# Antibody Fv variants against a CENP-V/GFA domain protein

Target, a CENP-V/GFA domain-containing protein from leotiomyceta: MTEHGKCHCGQTEWEVKLEDKSHVLCHCNTCKQLGGGTYSLNQIVPKDNLKITKGKPNIYTYYGDSGKAVRCYFCPNCTSHVYHHQEIMGDKIVVRTVLLDSGKNFKPSAEIFGKDRFGWEKEVATTFDVMPPSPNDKSRL

Starting Fv: VH: QVQLVQSGAEVKKPGASVKVSCKASGYSFTYYSMNWVRQAPGQGLEWMGEIYLENGKTYYDEKFQGRVTMTRDTSISTAYMELSRLRSDDTAVYYCARSNSLTLSGFKYWGQGTTVTVSS VL: DIQMTQSPSFLSASVGDRVTITCRASQSVLYNLAWYQQKPEKAPKRLIYKADDLDSGVPSRFSGSGSGTEFTLTISSLQPEDFATYYCQQSNRHPITFGQGTKLEIK

The two are predicted to dock like this:
């Protein structure tokens, strides 16, 4: 299915092909710092699934623990975060799903970096300490 | 267009092995997992296991542990399921089915099925 | 292992009827429940994922509901092409498990 997204100010618009109407919650500390919330709402999709249809995102680059670049694409006017690309992930991107037209109706599917969840938050989906798959990740068992 | 095309029907004797292939097209093969599901004549669906195509990690249902081996060849976008020490009650249609380990939404795309008949 | 129990196992109904099939999980599967339709000699077709999300191209007479341990598939007005076997499936935990199936016959 194709979902349409737009930033807060309307200067940046995009389309993304998704297989599921769902959010992956990421509790990592970088997501908290970039968004100012307790988690981010995402899907991991092939890079070619997303197309910018209006405007031109700016890029913020930082380097993860691997030393590989992570590039965050956001509206240059209102700062709405569209997606990010981690070099370590190759041709996959992480799309923010909250900004999609139907995003308010998506269900949580999984929580990643659950080890960084704030202690007052409850689990709402199958939780992974970091990422699947893991030999000892009991959230799937 | 996502497609999963399986190898053809097999007739085997008890004690033999069978290896079924599942060739994928229309998507980035290693983004997903491949599942194997079988269905005996007149019976329901039975999950056998899953292989994560990025790194080859496998998860098998306990009842097949020790007899099933799931592999993949990423250079030709093909997954394989091998079942050894076949018995007559292994007679079934074997399906491959694609899944995403982060969305947990079941299986949208299935192969056409491969009939395996085990008879003396 | 999470056991999935469907009810009824067999159902006979007329065109135009409202049909309900239930699926019960032995422990919570959250929303990670899918429904499949299977016609003879065909692969299963996913109708619903995440308990109540309709796949693209699936007629709106199909609907799902539930969470946790109790789920339903409803066909609001049965059509001749709905004659099939229906399965529920949890994907919350390994091993992935299916219900035993519900065979729906017309008449």
């Amino acid at each position: 299915m194709t979902e349409h997204g737009k930033c807060h100010c309307g200067q940046t618009e995009w389309e993304v092909k998704l297989e599921d109407k769902s959010h992956v919650l990421c509790h990592c500390n970088t997501c908290k710092q970039l968004g100012g919330g307790t988690y981010s709402l995402n899907q991991i999709v092939p890079k070619d699934n997303l197309k910018i249809t209006k405007g031109k995102p700016n890029i913020y680059t930082y380097y993860g623990d691997s030393g590989k670049a992570v590039r965050c694409y956001f509206c240059p006017n209102c700062t709405s975060h569209v997606y990010h690309h981690q070099e370590i992930m190759g041709d996959k991107i992480v799309v923010r799903t909250v900004l999609l037209d139907s995003g308010k109706n998506f269900k949580p599917s999984a929580e990643i970096f659950g080890k960084d969840r704030f202690g007052w938050e409850k689990e709402v989906a199958t939780t992974f300490d970091v990422m699947p798959p893991s030999p000892n990740d009991k959230s799937r068992l | 267009q996502v497609q999963l095309v399986q190898s053809g029907a097999e007739v085997k004797k008890p004690g033999a092995s069978v290896k079924v292939s599942c060739k994928a097209s229309g998507y980035s093969f290693t983004y997903y997992s491949m599942n194997w599901v079988r269905q005996a004549p007149g019976q329901g669906l039975e999950w056998m296991g899953e292989i994560y195509l990025e790194n080859g990690k496998t998860y098998y249902d306990e009842k097949f542990q020790g007899r099933v081996t799931m592999t993949r060849d990423t250079s030709i976008s093909t997954a394989y399921m091998e079942l050894s020490r076949l018995r007559s009650d292994d007679t079934a249609v074997y399906y491959c089915a694609r899944s995403n380990s982060l969305t947990l939404s079941g299986f949208k795309y299935w192969g056409q099925g491969t009939t395996v008949t085990v008879s003396s | 292992d999470i056991q999935m129990t469907q009810s009824p196992s067999f159902l006979s109904a007329s065109v135009g009827d409202r049909v309900t099939i239930t699926c019960r999980a032995s422990q919570s599967v959250l929303y990670n429940l899918a429904w499949y339709q299977q016609k003879p000699e065909k692969a299963p077709k996913r109708l619903i994922y995440k308990a109540d999300d309709l796949d693209s191209g699936v007629p709106s007479r199909f609907s799902g509901s539930g969470s946790g341990t109790e789920f339903t598939l409803t066909i609001s007005s049965l059509q001749p092409e709905d004659f099939a076997t229906y399965y529920c499936q949890q994907s919350n935990r390994h091993p992935i498990t299916f219900g035993q199936g519900t065979k729906l016959e017309i008449k």

Antibody residues are marked HC (heavy chain) or LC (light chain), and unmarked residues belong to the target. Numbering is sequential along each chain. All structures and outcomes came from evaluating computer models, and none was measured.

In the starting design, which served as the first lead, CDR-H3 reached a hydrophobic patch formed by V24, I44 and P132. Around it, the Fv met acidic E19 and D20, basic K92 and K107, and a C-terminal stretch including T126, P133 and R140.

## HC L to H at position 102

HC L102 rested against V24, I44 and P132, and its backbone hydrogen-bonded to S109. With histidine there, the variant ranked far worse than the current lead. No reliable binding mode emerged, plausibly because a polar imidazole suits this nonpolar patch poorly.

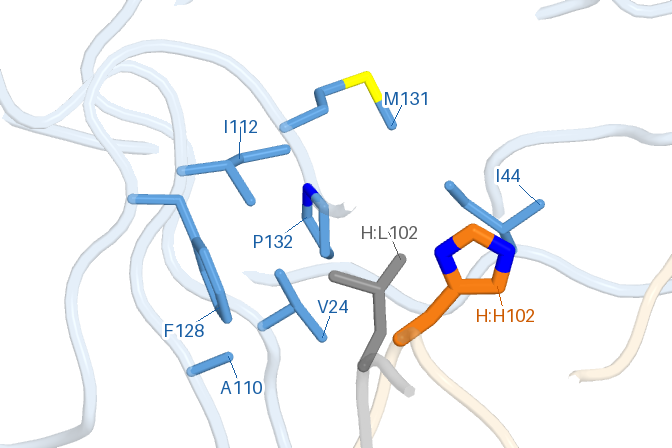
HC L to H at position 102, with the old side chain in gray, the new one in orange and target residues, including V24, I44 and P132, in blue. Throughout, dashed lines are the polar contacts of just the one model drawn; the text goes by what most predictions agree on, which may be fewer bonds.

## HC Y to F at position 31 and HC L to N at position 102

HC Y31 touched V45 and K92, while HC L102 occupied the hydrophobic patch. Predicted binding was far weaker, and the Fv could not be placed with confidence. A second polar replacement for the leucine was the likelier cause, although the changes were not separated.

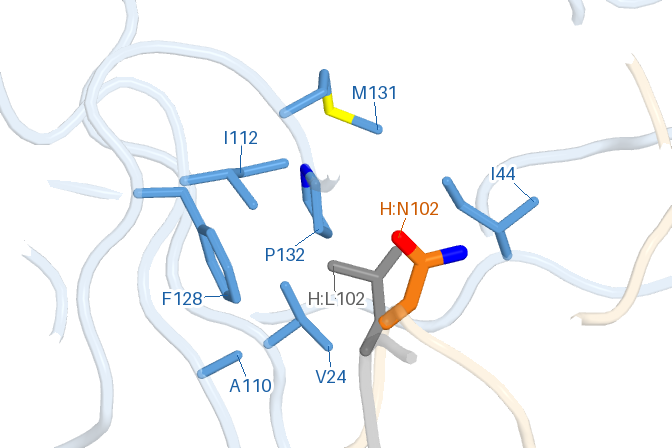
HC L to N at position 102, among target V24, I44, I112 and P132.

## HC T to H at position 103 and LC Y to Q at position 31

HC T103 lay against D20 and hydrogen-bonded to it, and LC Y31 leaned on K107. The pair was predicted to be strongly deleterious, leaving no dependable model of the complex. Histidine may have crowded D20, or glutamine may have lacked the flat surface that tyrosine offered the lysine.

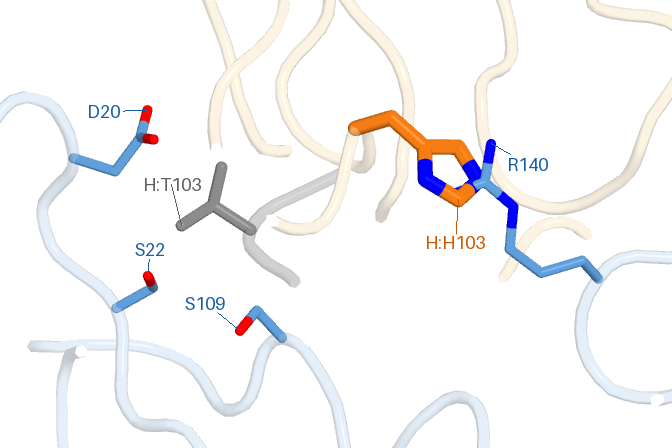
HC T to H at position 103, laid onto the earlier design's pose beside target D20, S22 and S109.

## HC Y to H at position 59

The ring of HC Y59 contacted P133. The histidine variant ranked about the same and was not kept. It made no consistent target contact at this position, and the salt bridge from HC E50 to R140 disappeared, suggesting that neither interaction was essential.

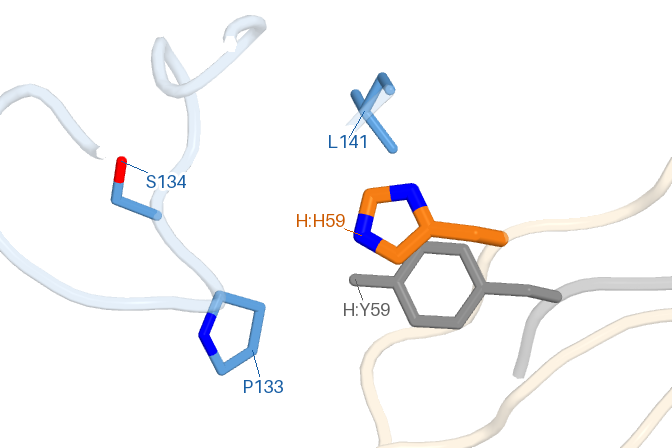
HC Y to H at position 59, near target P133, S134 and L141.

## HC Y to N at position 52 and LC R to K at position 93

HC Y52 touched P133, while LC R93 lay along R140 and L141 and hydrogen-bonded to the L141 backbone. These changes were predicted to destabilize the complex. Neither new residue engaged the target consistently, and LC H94 lost its backbone hydrogen bond with R140. Both smaller side chains probably loosened the hold on the target's tail, in unknown proportions.

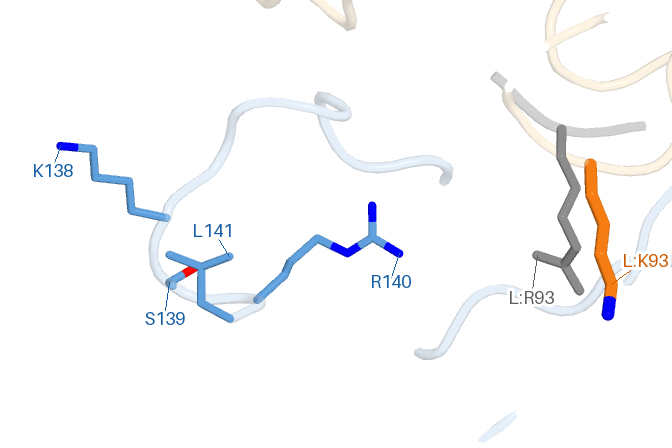
LC R to K at position 93, alongside target S139, R140 and L141.

## HC T to K at position 103 and LC R to F at position 93

HC T103 hydrogen-bonded to D20, and LC R93 contacted R140 and L141. Replacing both made predicted binding far weaker, with no trustworthy arrangement to inspect. Lysine complements D20 in charge but may have been too long, and phenylalanine could not supply arginine's side-chain hydrogen bond.

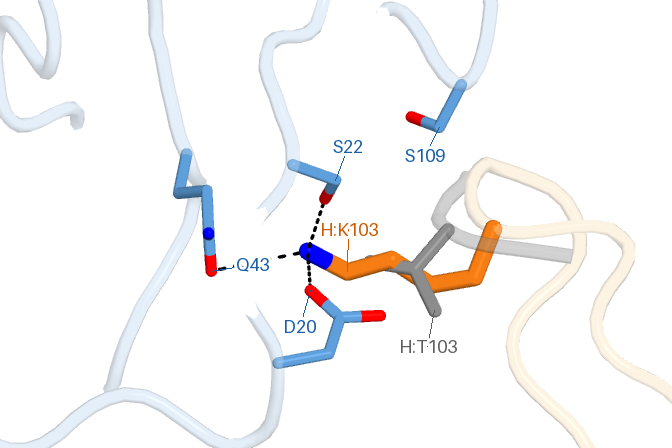
HC T to K at position 103, with target D20, S22, Q43 and S109.

## HC S to L at position 101 and HC S to G at position 105

The backbone of HC S101 hydrogen-bonded to R140, and HC S105 bonded to D20. The combination was predicted to be neutral, so the current lead stayed. HC L101 only grazed P132, and HC G105 had no regular partner. HC E50, HC L104 and LC H94 each lost an interaction with R140, while LC N32 gained a hydrogen bond to T126. The lost contacts were apparently dispensable or compensated for.

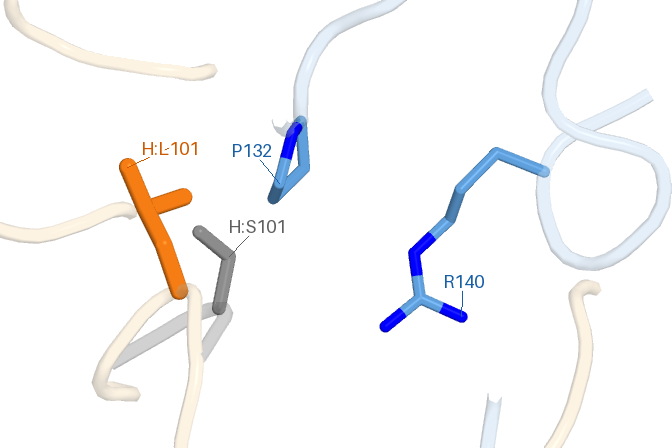
HC S to L at position 101, near target P132 and R140.

## HC S to Y at position 105 and LC Y to P at position 31

HC S105 formed a hydrogen bond with D20, and LC Y31 sat against K107. This variant ranked far worse, and its binding geometry was uncertain. Tyrosine may have been too bulky beside D20, while proline could have distorted CDR-L1.

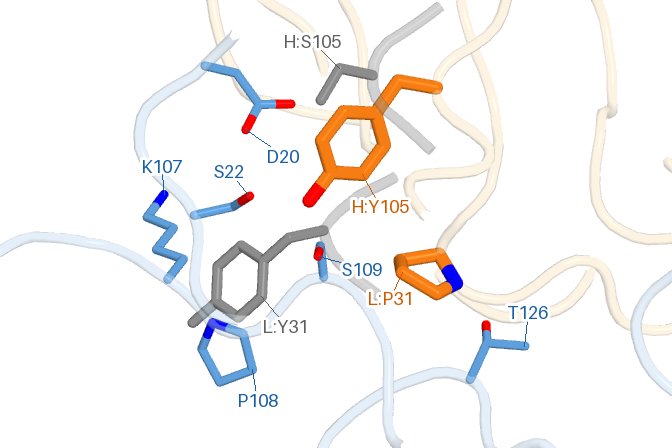
HC S to Y at position 105 and LC Y to P at position 31, with target D20, S22, K107 and P108.

## HC T to N at position 103

HC T103 met D20 through close contact and a hydrogen bond. Asparagine left predicted binding essentially unchanged and was not adopted. It preserved both interactions. Elsewhere, hydrogen bonds appeared from HC S28 to D91 and from LC N32 to T126, while the backbone bond between LC H94 and R140 was lost. A compact, neutral, polar side chain seemed sufficient here.

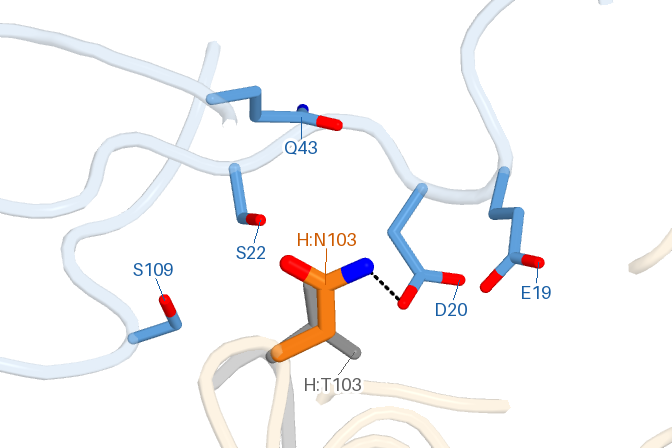
HC T to N at position 103, beside target E19, D20 and S22.

## HC S to D at position 105 and LC R to F at position 93

HC S105 bonded to D20, while LC R93 held the terminal R140 and L141. Together the changes were predicted to destabilize the complex severely, and no convincing placement was found. Repulsion between the new aspartate and D20 was one possible cause, and removal of the arginine's contacts was another.

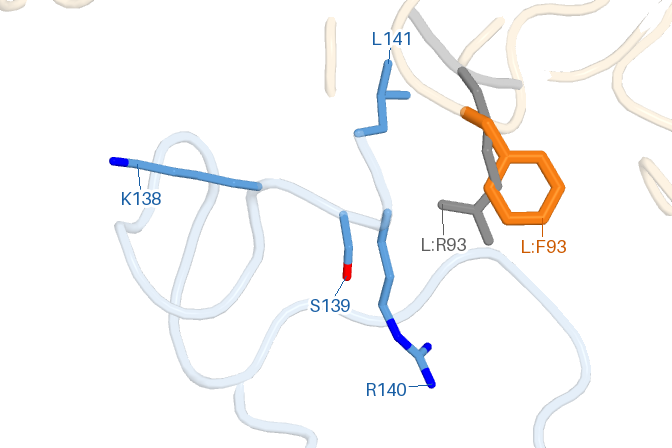
LC R to F at position 93, next to target S139, R140 and L141.

## HC Y to F at position 31 and LC N to S at position 92

HC Y31 contacted V45 and K92, and LC N92 hydrogen-bonded to T126. The variant ranked better and became the current lead, carrying both changes forward.

HC F31 kept the old contacts and added I44 and P46. LC S92 only brushed T126 and R140, but LC N32 gained a hydrogen bond to T126. Losing the hydroxyl may have let the ring settle onto nonpolar surface, and serine may have made room for LC N32, though neither effect was isolated. The result also pointed to HC N102 as the problem in the earlier variant containing HC F31.

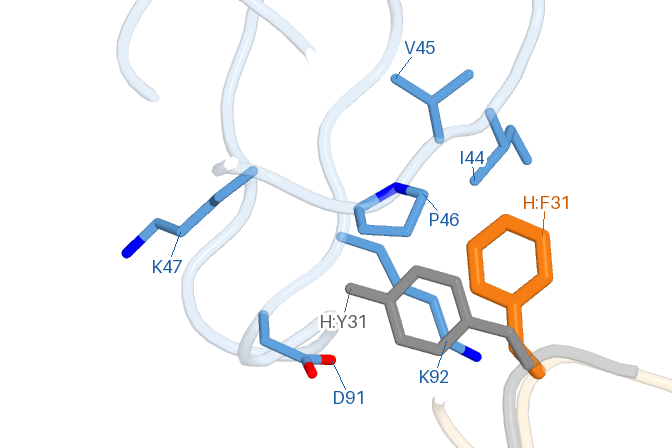
HC Y to F at position 31, with target I44, V45, P46 and K92.

## HC F to W at position 31 and HC R to T at position 98

HC F31 covered I44, V45, P46 and K92, and HC R98 formed a salt bridge with E19. Predicted binding was weaker than for the current lead. Tryptophan reached the same residues, whereas HC T98 fell short of the target and LC H94 no longer rested on R140. The missing salt bridge was the simplest explanation, although the larger ring could also have carried a cost.

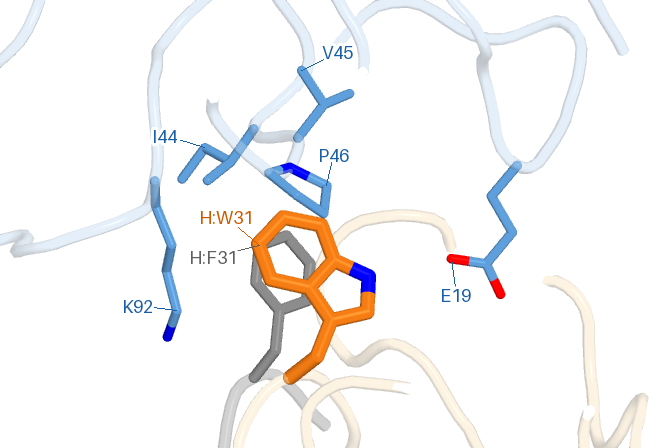
HC F to W at position 31, with target I44, V45, P46 and K92.

## HC K to Y at position 57 and LC D to F at position 53

HC K57 touched P133, and LC D53 was salt-bridged to K107. The pair was predicted to be beneficial, and both changes entered the current lead.

HC Y57 spanned P133 and P135 and hydrogen-bonded to the S134 backbone, while LC F53 lay against K21 and K107. HC T103 also reached S22, and new hydrogen bonds joined LC Y49 to K21 and LC K50 to K107. Aromatic rings fit well against prolines and the hydrocarbon part of lysine, so either change could have contributed.

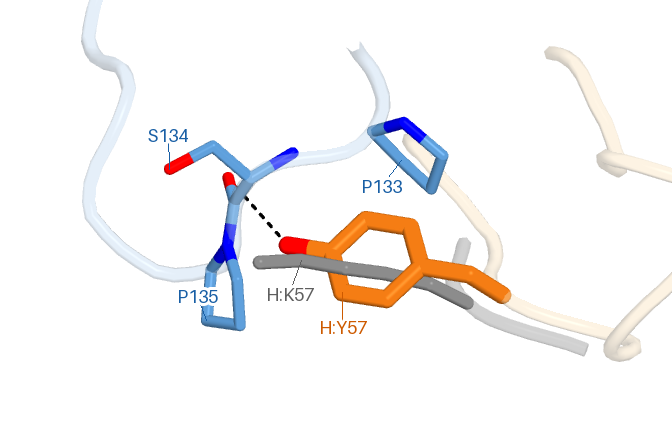
HC K to Y at position 57, alongside target P133, S134 and P135.

## LC L to F at position 33

LC L33, in CDR-L1, had no persistent contact with the target. Predicted binding was stronger with phenylalanine, and this variant became the current lead. The new residue also stayed off the target, so contacts did not explain the gain. This position usually faces the domain core, where a larger side chain might support the loop.

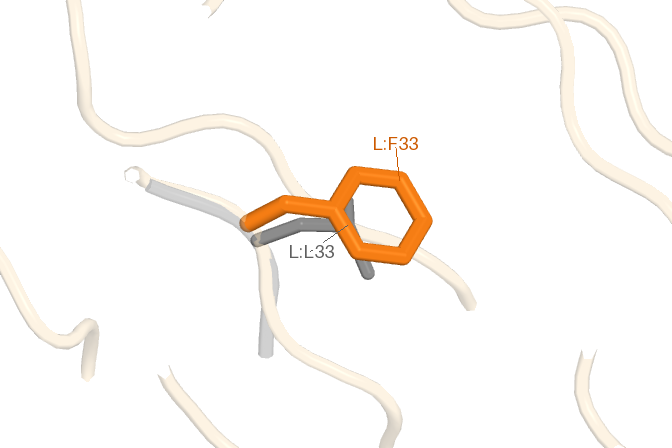
LC L to F at position 33, with no target residue close enough to be drawn.

## HC S to L at position 105

HC S105 still hydrogen-bonded to D20. The leucine variant ranked far worse, and the current lead was retained. HC L105 touched D20 without bonding to it. HC T103 lost its own bond to D20 and its contact with S22, and HC L102 came away from V24, although LC K50 gained a hydrogen bond to the P108 backbone. Since glycine had been tolerated in a paired change, bulk that displaced CDR-H3 was a likelier cause than the missing hydroxyl.

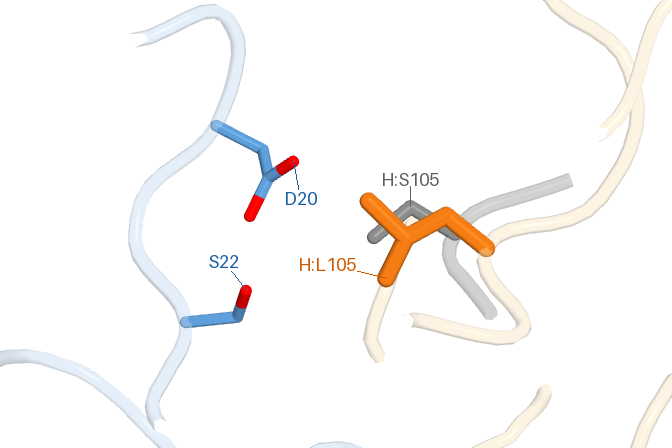
HC S to L at position 105, beside target D20 and S22.

## The resulting design

Best-ranked Fv overall: VH: QVQLVQSGAEVKKPGASVKVSCKASGYSFTFYSMNWVRQAPGQGLEWMGEIYLENGYTYYDEKFQGRVTMTRDTSISTAYMELSRLRSDDTAVYYCARSNSLTLSGFKYWGQGTTVTVSS VL: DIQMTQSPSFLSASVGDRVTITCRASQSVLYNFAWYQQKPEKAPKRLIYKADFLDSGVPSRFSGSGSGTEFTLTISSLQPEDFATYYCQQSSRHPITFGQGTKLEIK

This design carried HC F31, HC Y57, LC F33, LC F53 and LC S92. It ranked far better than the start, and its interface was modelled with confidence. In that model, LC N32 and LC S92 both hydrogen-bonded to T126.

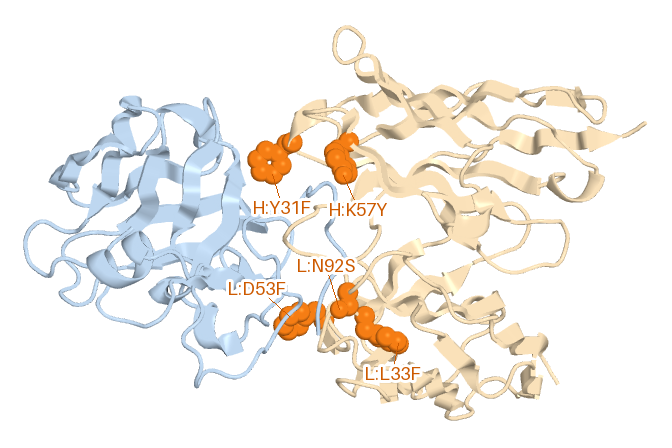
The whole final complex, with the target in pale blue, the Fv in pale orange and side chains that differ from the start as orange spheres.

## What this target wants from a binder

The predictions favored an interface centered on CDR-H3: hydrophobic leucine at HC 102 against V24, I44 and P132, compact polar threonine or asparagine at HC 103 for D20, and a small residue at HC 105.

Around that center, they favored aromatic rings at HC 31 over I44 to P46, at HC 52 and HC 57 along the proline-rich tail, and at LC 53 against K21 and K107. Better-ranked designs also kept HC R98 for E19 and LC R93 for the C-terminus, with serine at LC 92 near T126. All of these peripheral preferences came from paired changes, which made them less certain. Phenylalanine at LC 33 was favored on its own, despite lying outside the interface.

The predictions argued most clearly against polar residues at HC 102 and bulk at HC 105. More tentatively, they disfavored an acid at HC 105, histidine or lysine at HC 103, and removing the ring of LC Y31.